Target: DUF866 domain-containing protein, from Pentapetalae: MVKFLLKIAADLQNLTNLQPQGGCDDPSFSYLFKCKLCLRDGTVTVIPGRGKPLTQEESEAENYAPLMLFECRGYEPIDYVFGGGWKVESLEGTKFEGVDLSGGDFAEYDEEGEYDVKISNLRSTFDVVK
Starting binder design: EIEVYVKFVEDDKERDFKVEAEELESEDDNYVYYRVIIKFVVDDEERKFKVDLAVRRKGKRRREQVIIFMFQIDDGDYLEIKIKIIN

Structures and outcomes here are computed, not measured: each effect is read from a structure prediction model's score for the interface, and no experiment has confirmed any of them.

## Trial 1: K48S + V51L

What happens when two residues of the binder's strand 4 change together, Lys48 to serine and Val51 to leucine?

Prediction: the modelled interface deteriorates, so the starting design remains the best design so far. Lys48 had paired through its backbone with the target's Asp41 and Gly42. Ser48 loses both links and sits only loosely near the target's Arg40. Leu51 still rests on the target's Val44, as Val51 did. The lost backbone pairing may explain the drop, though the two edits are not separated.

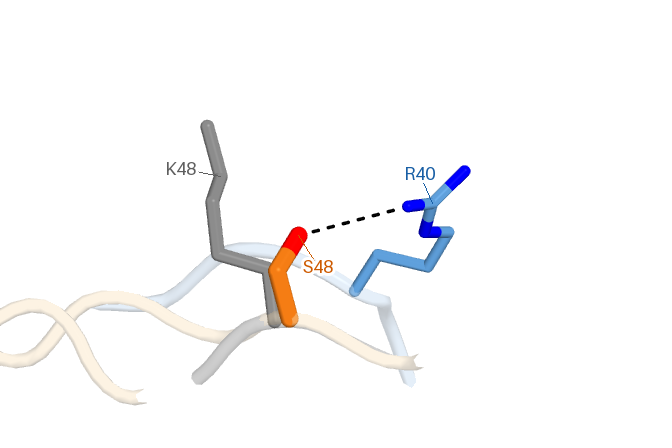
K48S near the target's Arg40, with the old side chain in gray, the new one in orange and the target in blue. Each close-up shows one of several predicted models, with close polar atoms joined by dashes; the description keeps to bonds found in a majority of the models.

## Trial 2: R56N + N87S

Arg56 lies near the end of strand 4, and Asn87 is the binder's last residue. Does it matter if they become asparagine and serine?

Prediction: the pair is neutral, and neither edit is carried forward. Arg56 had reached the backbone of the target's Gly22 while resting on the target's Asp25 and Pro27. Asn56 gives up the hydrogen bond but still touches Asp25 and Pro27. Residue 87 had little contact to lose. Perhaps a shorter polar side chain is enough at position 56.

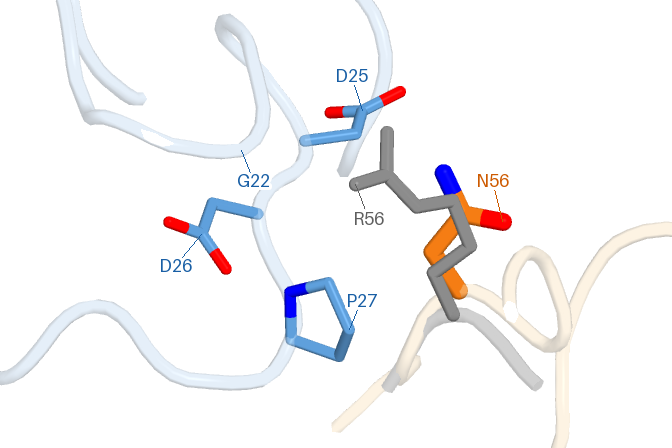
R56N beside the target's Gly22, Asp25, Asp26 and Pro27.

## Trial 3: A54D + F71Y

Can strand 4 take an acid at position 54 while Phe71, on strand 5, gains a hydroxyl group as tyrosine?

Prediction: the combination is strongly damaging, and the best design so far stands. Ala54 had sat against the target's Pro48, and Phe71 against the target's Cys35, Leu37 and Tyr75. With both edits, the model no longer places the binder reliably, so there are no new contacts to interpret. Both edits bring polarity to largely nonpolar surroundings, a plausible cause, but the trial cannot say which one matters.

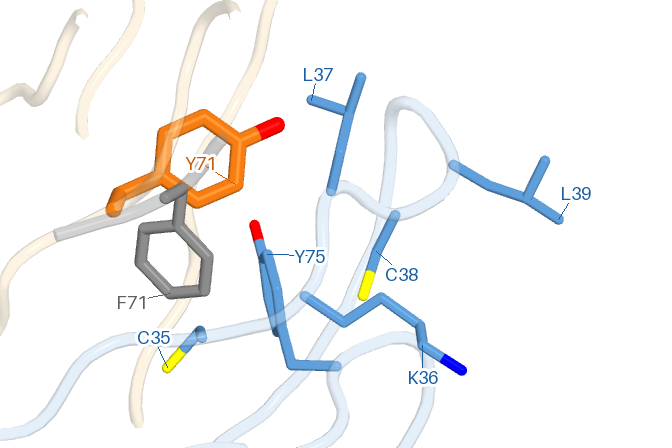
F71Y and the target's Cys35, Leu37 and Tyr75.

## Trial 4: F49L + E64N

What if Phe49, on strand 4, becomes leucine, while Glu64, on strand 5, becomes asparagine?

Prediction: computed binding goes down, and both edits are dropped. Phe49 had covered the target's Gly42, Val44 and Tyr75, whereas Leu49 keeps only Tyr75. Position 64 hovers at the edge of the target's Pro27 and Ser28 in either form. The smaller contact area at position 49 may contribute, but contacts elsewhere shift too, including the loss of a hydrogen bond from the binder's Tyr31 to the target's Asp25.

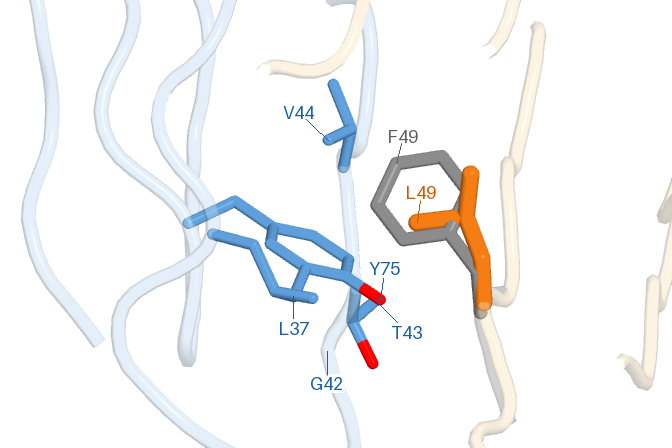
F49L among the target's Leu37, Gly42, Thr43, Val44 and Tyr75.

## Trial 5: I68L + F69L

Strand 5 carries Ile68 and Phe69 side by side. Can both be leucine?

Prediction: predicted affinity is lower, and the best design so far is unchanged. Ile68 had paired through its backbone with the target's Tyr31 and Phe33; Leu68 keeps only the Tyr31 link, along with its contact to the target's Leu32. Phe69 had touched the target's Phe33 and Val44, and Leu69 retains Phe33 alone. One possible reading is that leucine fills less space than phenylalanine at position 69, although the edits were tested together.

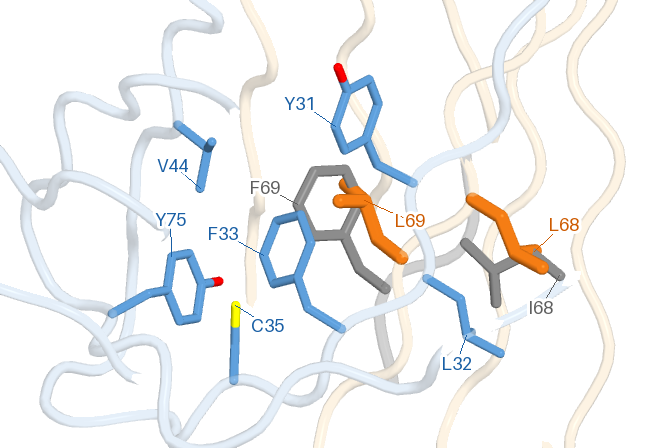
I68L and F69L with the target's Tyr31, Leu32, Phe33 and Val44.

## Trial 6: E45A + D52P

Near the start of strand 4, Glu45 becomes alanine; further along, Asp52 becomes proline. How much can the strand absorb?

Prediction: the modelled interface deteriorates severely, and neither edit is kept. Glu45 had formed a salt bridge with the target's Arg40. Asp52 had paired through its backbone with the target's Val44 and Val46 and touched Thr45. After the edits, the model gives no dependable placement. Proline has no backbone N-H to offer a strand partner, so D52P is a likely contributor, but losing the charge of Glu45 could matter as well.

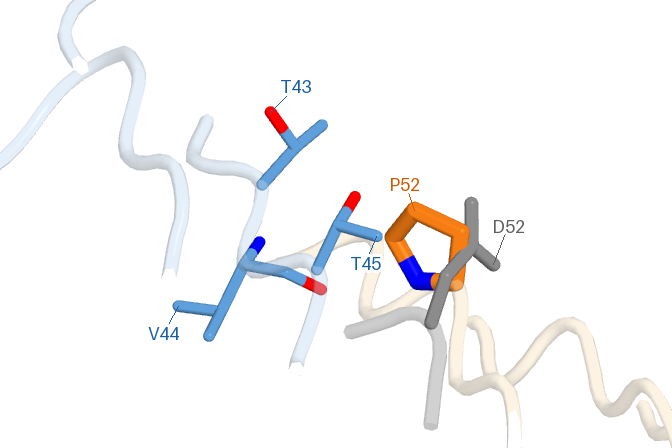
D52P beside the target's Thr43, Val44 and Thr45.

## Trial 7: K50Y + Q72G

Would an aromatic ring suit position 50 on strand 4, if Gln72 on strand 5 is also reduced to glycine?

Prediction: the pair is highly deleterious, and the best design so far stays in place. Yet the local contacts hardly move. Tyr50 still pairs with the target's Gly42 and Val44 and rests on Thr43, as Lys50 did, and Gly72 keeps its backbone pairing with the target's Cys35. Some contacts disappear elsewhere, including that of the binder's Arg47 with the target's Arg40, but the contacts do not account for so large a fall.

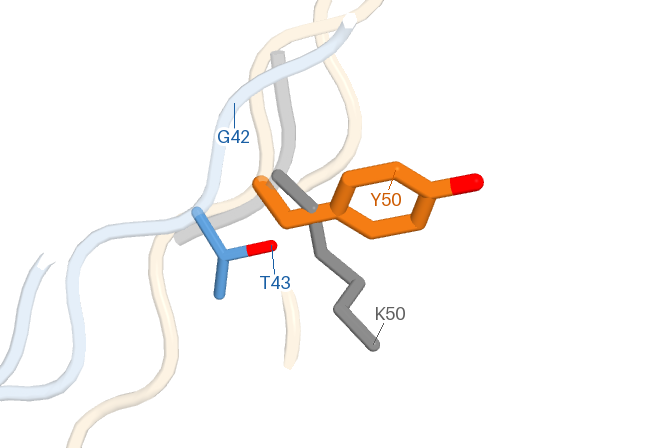
K50Y beside the target's Gly42 and Thr43.

## Trial 8: A54I

Position 54 on strand 4 comes up again, this time alone: what does isoleucine do in place of alanine?

Prediction: the edit is advantageous, and A54I is carried forward. Ala54 had touched only the target's Pro48. Ile54 reaches Thr45, Ile47 and Pro48, and its backbone now pairs with the target's Val46. A larger nonpolar side chain probably buries more surface here. Because this edit stands alone, the gain belongs to it.

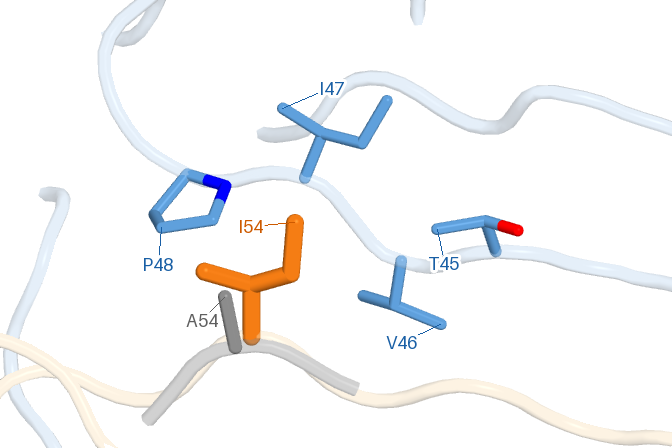
A54I with the target's Thr45, Val46, Ile47 and Pro48.

## Trial 9: R47Y + K50R

With Ile54 in place, what if Arg47 becomes tyrosine and Lys50 becomes arginine, both on strand 4?

Prediction: computed binding goes up, and both edits join the best design so far. Arg47 had rested on the target's Arg40, placing two positive charges together. Tyr47 keeps that contact without the charge and adds the target's Leu37. Arg50 repeats the contacts of Lys50: backbone pairing with the target's Gly42 and Val44, and packing on Thr43. Relief of like charge at position 47 is a reasonable explanation, though the credit is shared.

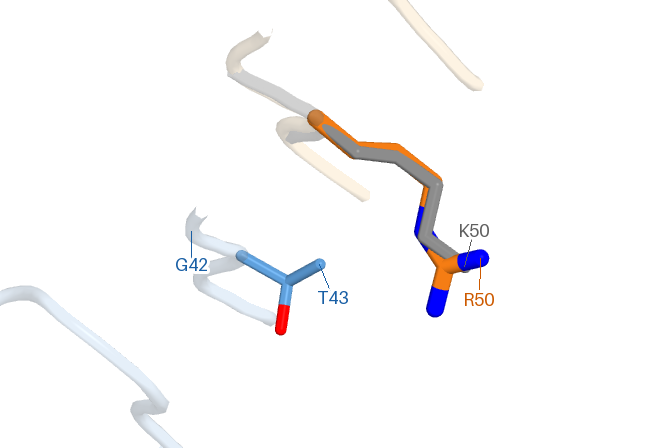
K50R beside the target's Gly42 and Thr43.

## Trial 10: F49V + V51I

Two nonpolar residues of strand 4 are resized: Phe49 shrinks to valine, and Val51 grows to isoleucine. Does the exchange pay?

Prediction: the modelled interface improves, and both edits are kept. Phe49 had touched the target's Leu37 and Tyr75; Val49 holds on to Tyr75 only. Ile51 stays on the target's Val44, as Val51 did. Nearby, the binder's Phe69 gains contact with the target's Val46, and Lys48 with Asp41. The better result may come from this wider resettling rather than from either new side chain, and the pair leaves that open.

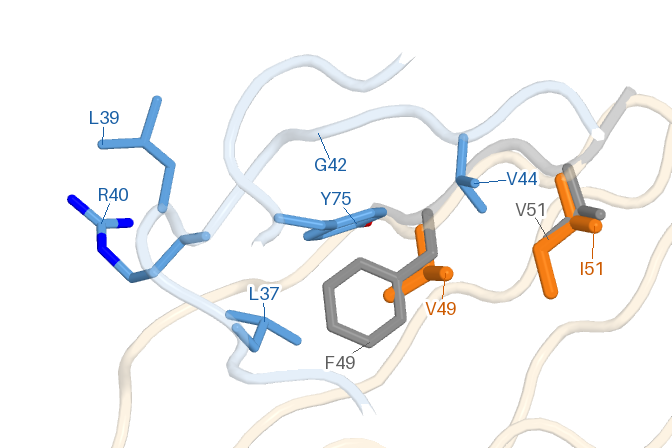
F49V and V51I among the target's Leu37, Gly42, Val44 and Tyr75.

## Trial 11: R56K + Q65A

Arg56 on strand 4 now forms a salt bridge with the target's Asp25. Can lysine stand in for it while Gln65, on strand 5, is cut back to alanine?

Prediction: the change is tolerated without gain, so the best design so far keeps Arg56 and Gln65. Lys56 still touches Asp25 but loses the target's Pro27 and the modelled salt bridge. Gln65 had touched the target's Pro27, Ser28 and Phe29 and bonded to the backbone of Phe29; Ala65 keeps only Ser28. Perhaps these contacts at the edge of the interface add little.

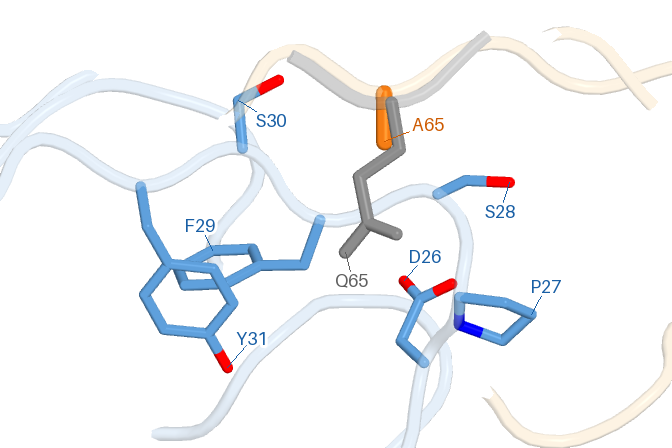
Q65A beside the target's Pro27, Ser28 and Phe29.

## Trial 12: R56E + V66A

What if the charge at position 56 is reversed, and Val66 on strand 5 is trimmed to alanine?

Prediction: predicted affinity is lower, and both edits are rejected. Arg56 had paired its positive charge with the target's Asp25; Glu56 sets a negative charge near that same acid. Ala66 keeps the backbone pairing with the target's Tyr31 but loses the backbone hydrogen bond to Ser30. Repulsion between like charges is a sensible inference, but the change at position 66 may share the blame.

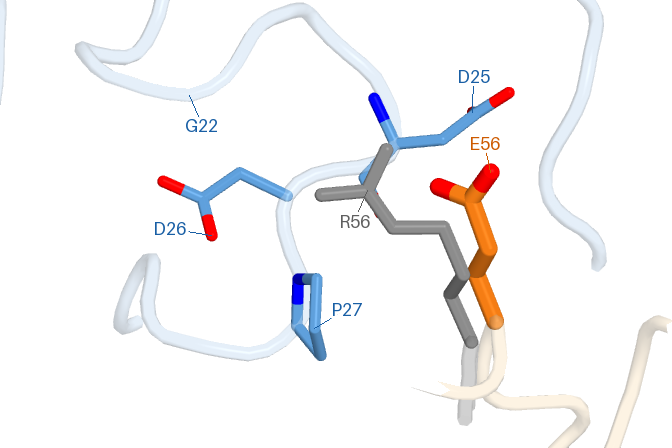
R56E near the target's Gly22, Asp25, Asp26 and Pro27.

## Trial 13: E45D + R63K

Does the interface notice if each charge is kept but its side chain changes, with Glu45 to aspartate on strand 4 and Arg63 to lysine on strand 5?

Prediction: the effect is neutral, and the best design so far is unaltered. Asp45 retains both the contact and the salt bridge with the target's Arg40. Lys63 rests on the target's Ser28, just as Arg63 did. Conserving the charges probably explains the flat result.

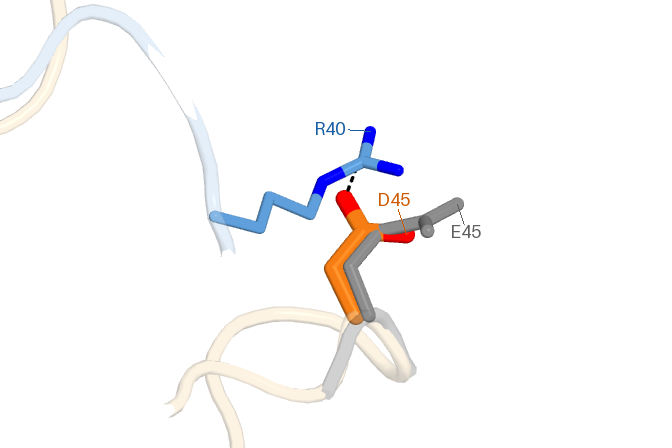
E45D and the target's Arg40.

## Trial 14: R63Q + I68L

On strand 5, can Arg63 lose its charge as glutamine while Ile68 becomes leucine?

Prediction: the two edits are tolerated together, with no improvement to carry forward. Gln63 exchanges packing on the target's Ser28 for a hydrogen bond to it. Leu68 preserves the backbone pairing with the target's Tyr31 and Phe33 and the contact with Leu32. Isoleucine and leucine are similar in size and polarity, which may be why so little changes.

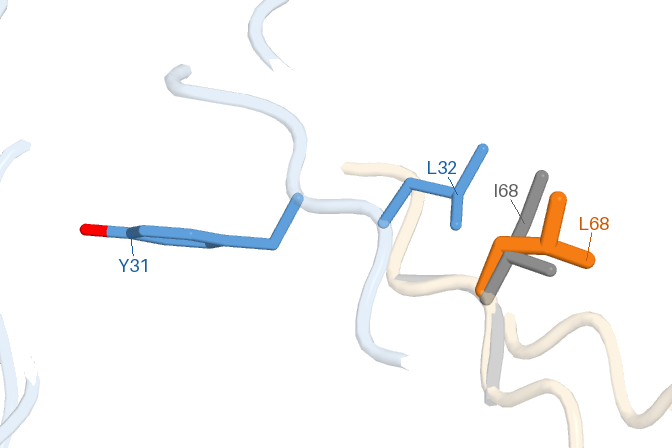
I68L with the target's Tyr31 and Leu32.

## Trial 15: D52S

Is the acid at position 52, in the middle of strand 4, needed at all, or will serine do?

Prediction: serine is about as good as aspartate, so the edit is not adopted. Ser52 keeps everything Asp52 had: backbone pairing with the target's Val44 and Val46, and contact with Thr45. The negative charge seems dispensable here, probably because the backbone does much of the work.

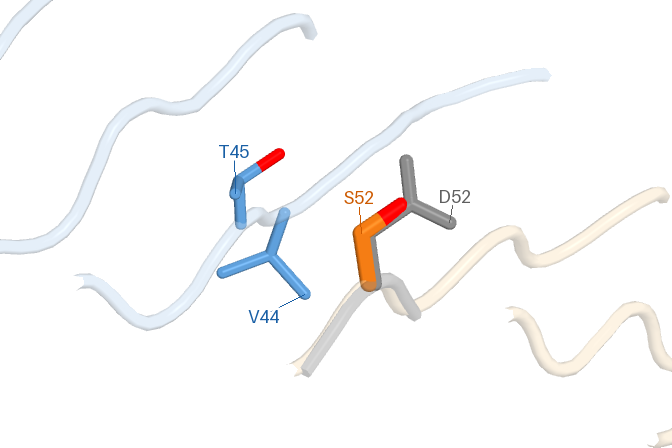
D52S beside the target's Val44 and Thr45.

## Trial 16: L53V + V55F

What happens when strand 4 gets a smaller nonpolar residue at position 53 and a larger one at position 55?

Prediction: the pair is damaging, and Leu53 and Val55 stay. Leu53 had sat firmly on the target's Val46, and Val53 makes only marginal contact. Val55 had rested on the target's Pro27; Phe55, despite its size, meets Pro27 and Pro48 only weakly. Poorer nonpolar contact at both sites is the likely reason, with the shares unknown.

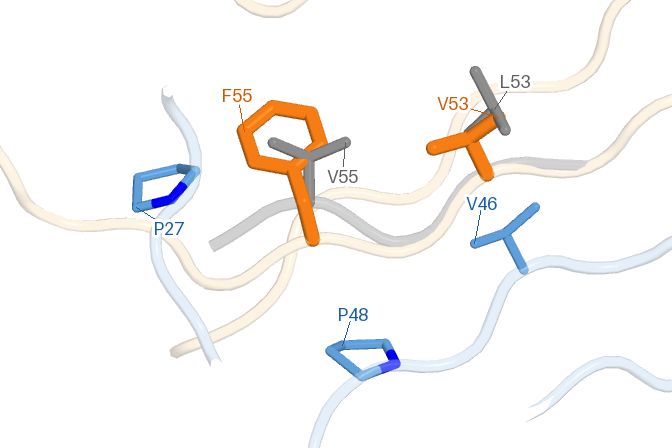
L53V and V55F with the target's Pro27, Val46 and Pro48.

## Trial 17: E46A + Y47W

If tyrosine is accepted at position 47, is the larger tryptophan better, with neighboring Glu46 on strand 4 cut to alanine?

Prediction: computed binding holds steady, and the best design so far keeps Glu46 and Tyr47. Trp47 touches the target's Leu37 and Arg40, as Tyr47 did, and adds Leu39. Residue 46 stays at the fringe of Arg40 in both forms. Several contacts vanish elsewhere, among them the binder's Arg56 with the target's Pro27, which might offset the added one.

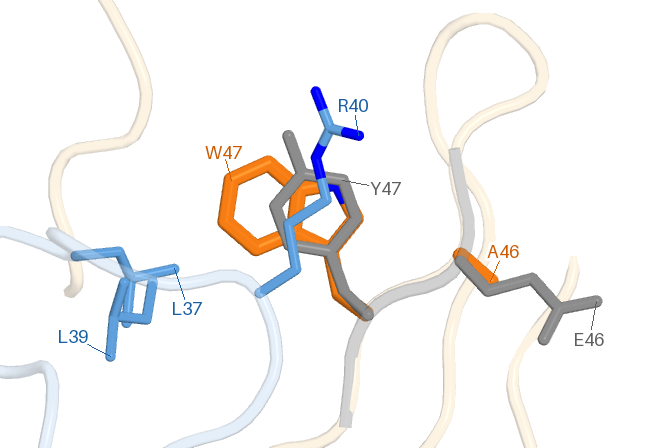
E46A and Y47W with the target's Leu37, Leu39 and Arg40.

## Trial 18: R50K + I73W

Can Arg50 on strand 4 return to lysine while Ile73, near the end of strand 5, becomes tryptophan?

Prediction: the result is neutral, and neither edit is adopted. Lys50 makes the same contacts as Arg50, with the target's Gly42, Thr43 and Val44. Trp73 touches the target's Leu37, as Ile73 did. Equal charge at position 50 fits the lack of change, and the larger ring at position 73 brings no visible new contact.

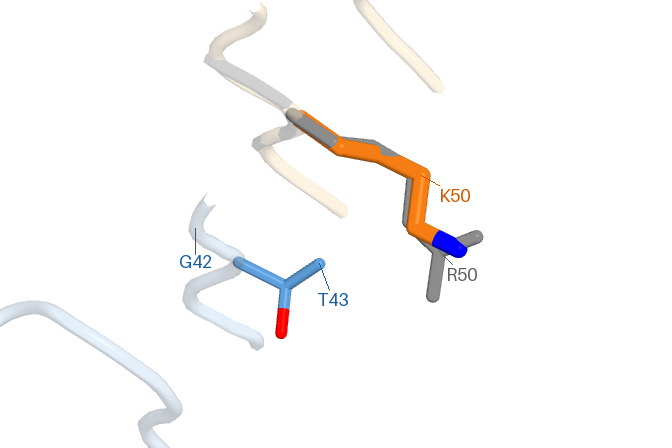
R50K beside the target's Gly42 and Thr43.

## The final design

The best design overall is the one reached in trial 10. It carries R47Y, F49V, K50R, V51I and A54I, and its predicted improvement over the starting design is large.

Final binder design: EIEVYVKFVEDDKERDFKVEAEELESEDDNYVYYRVIIKFVVDDEEYKVRIDLIVRRKGKRRREQVIIFMFQIDDGDYLEIKIKIIN

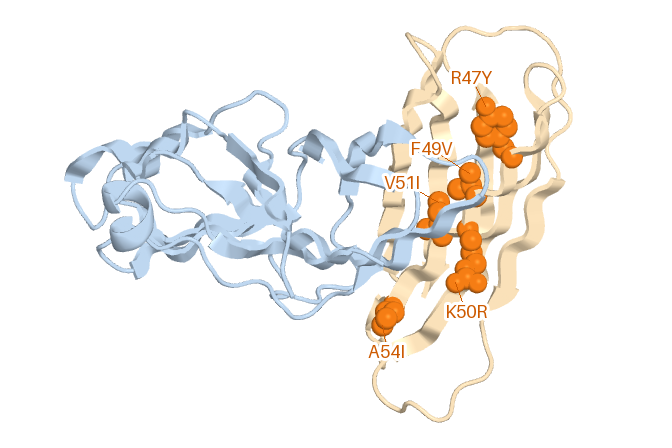
The whole final complex, with the target in pale blue, the binder in pale orange and the side chains that differ from the start as orange spheres.

## What this target wants from a binder

The predictions favor a binder that lays two strands against the target. Strand 4 pairs by backbone with the target's residues 40 to 46, and strand 5 with residues 31 to 37. Proline at position 52 is best avoided: it appeared in a pair that failed badly, while serine there was harmless.

Along strand 4, the clearest lesson is position 54, where isoleucine alone improved the prediction; aspartate there belonged to a failed pair. Valine at 49 and isoleucine at 51 did well together, while leucine at either site appeared only in losing pairs. Leucine at 53 and valine at 55 are worth keeping. Position 47 suits an aromatic residue beside the target's Leu37 and Arg40, and tryptophan offered no advantage over tyrosine. Lysine and arginine look interchangeable at 50; tyrosine there came with a large, unexplained loss.

Charge should complement the target. An acid at 45, of either length, answers Arg40. Position 56, near Asp25, accepts arginine, lysine or asparagine, but glutamate is a poor prospect.

Strand 5 needs nonpolar side chains at 67 to 71. Leucine can pass at 68, but phenylalanine is the safer choice at 69 and 71, since the alternatives tried there came in losing pairs. Positions 63 and 65 are more forgiving and leave room for other design needs.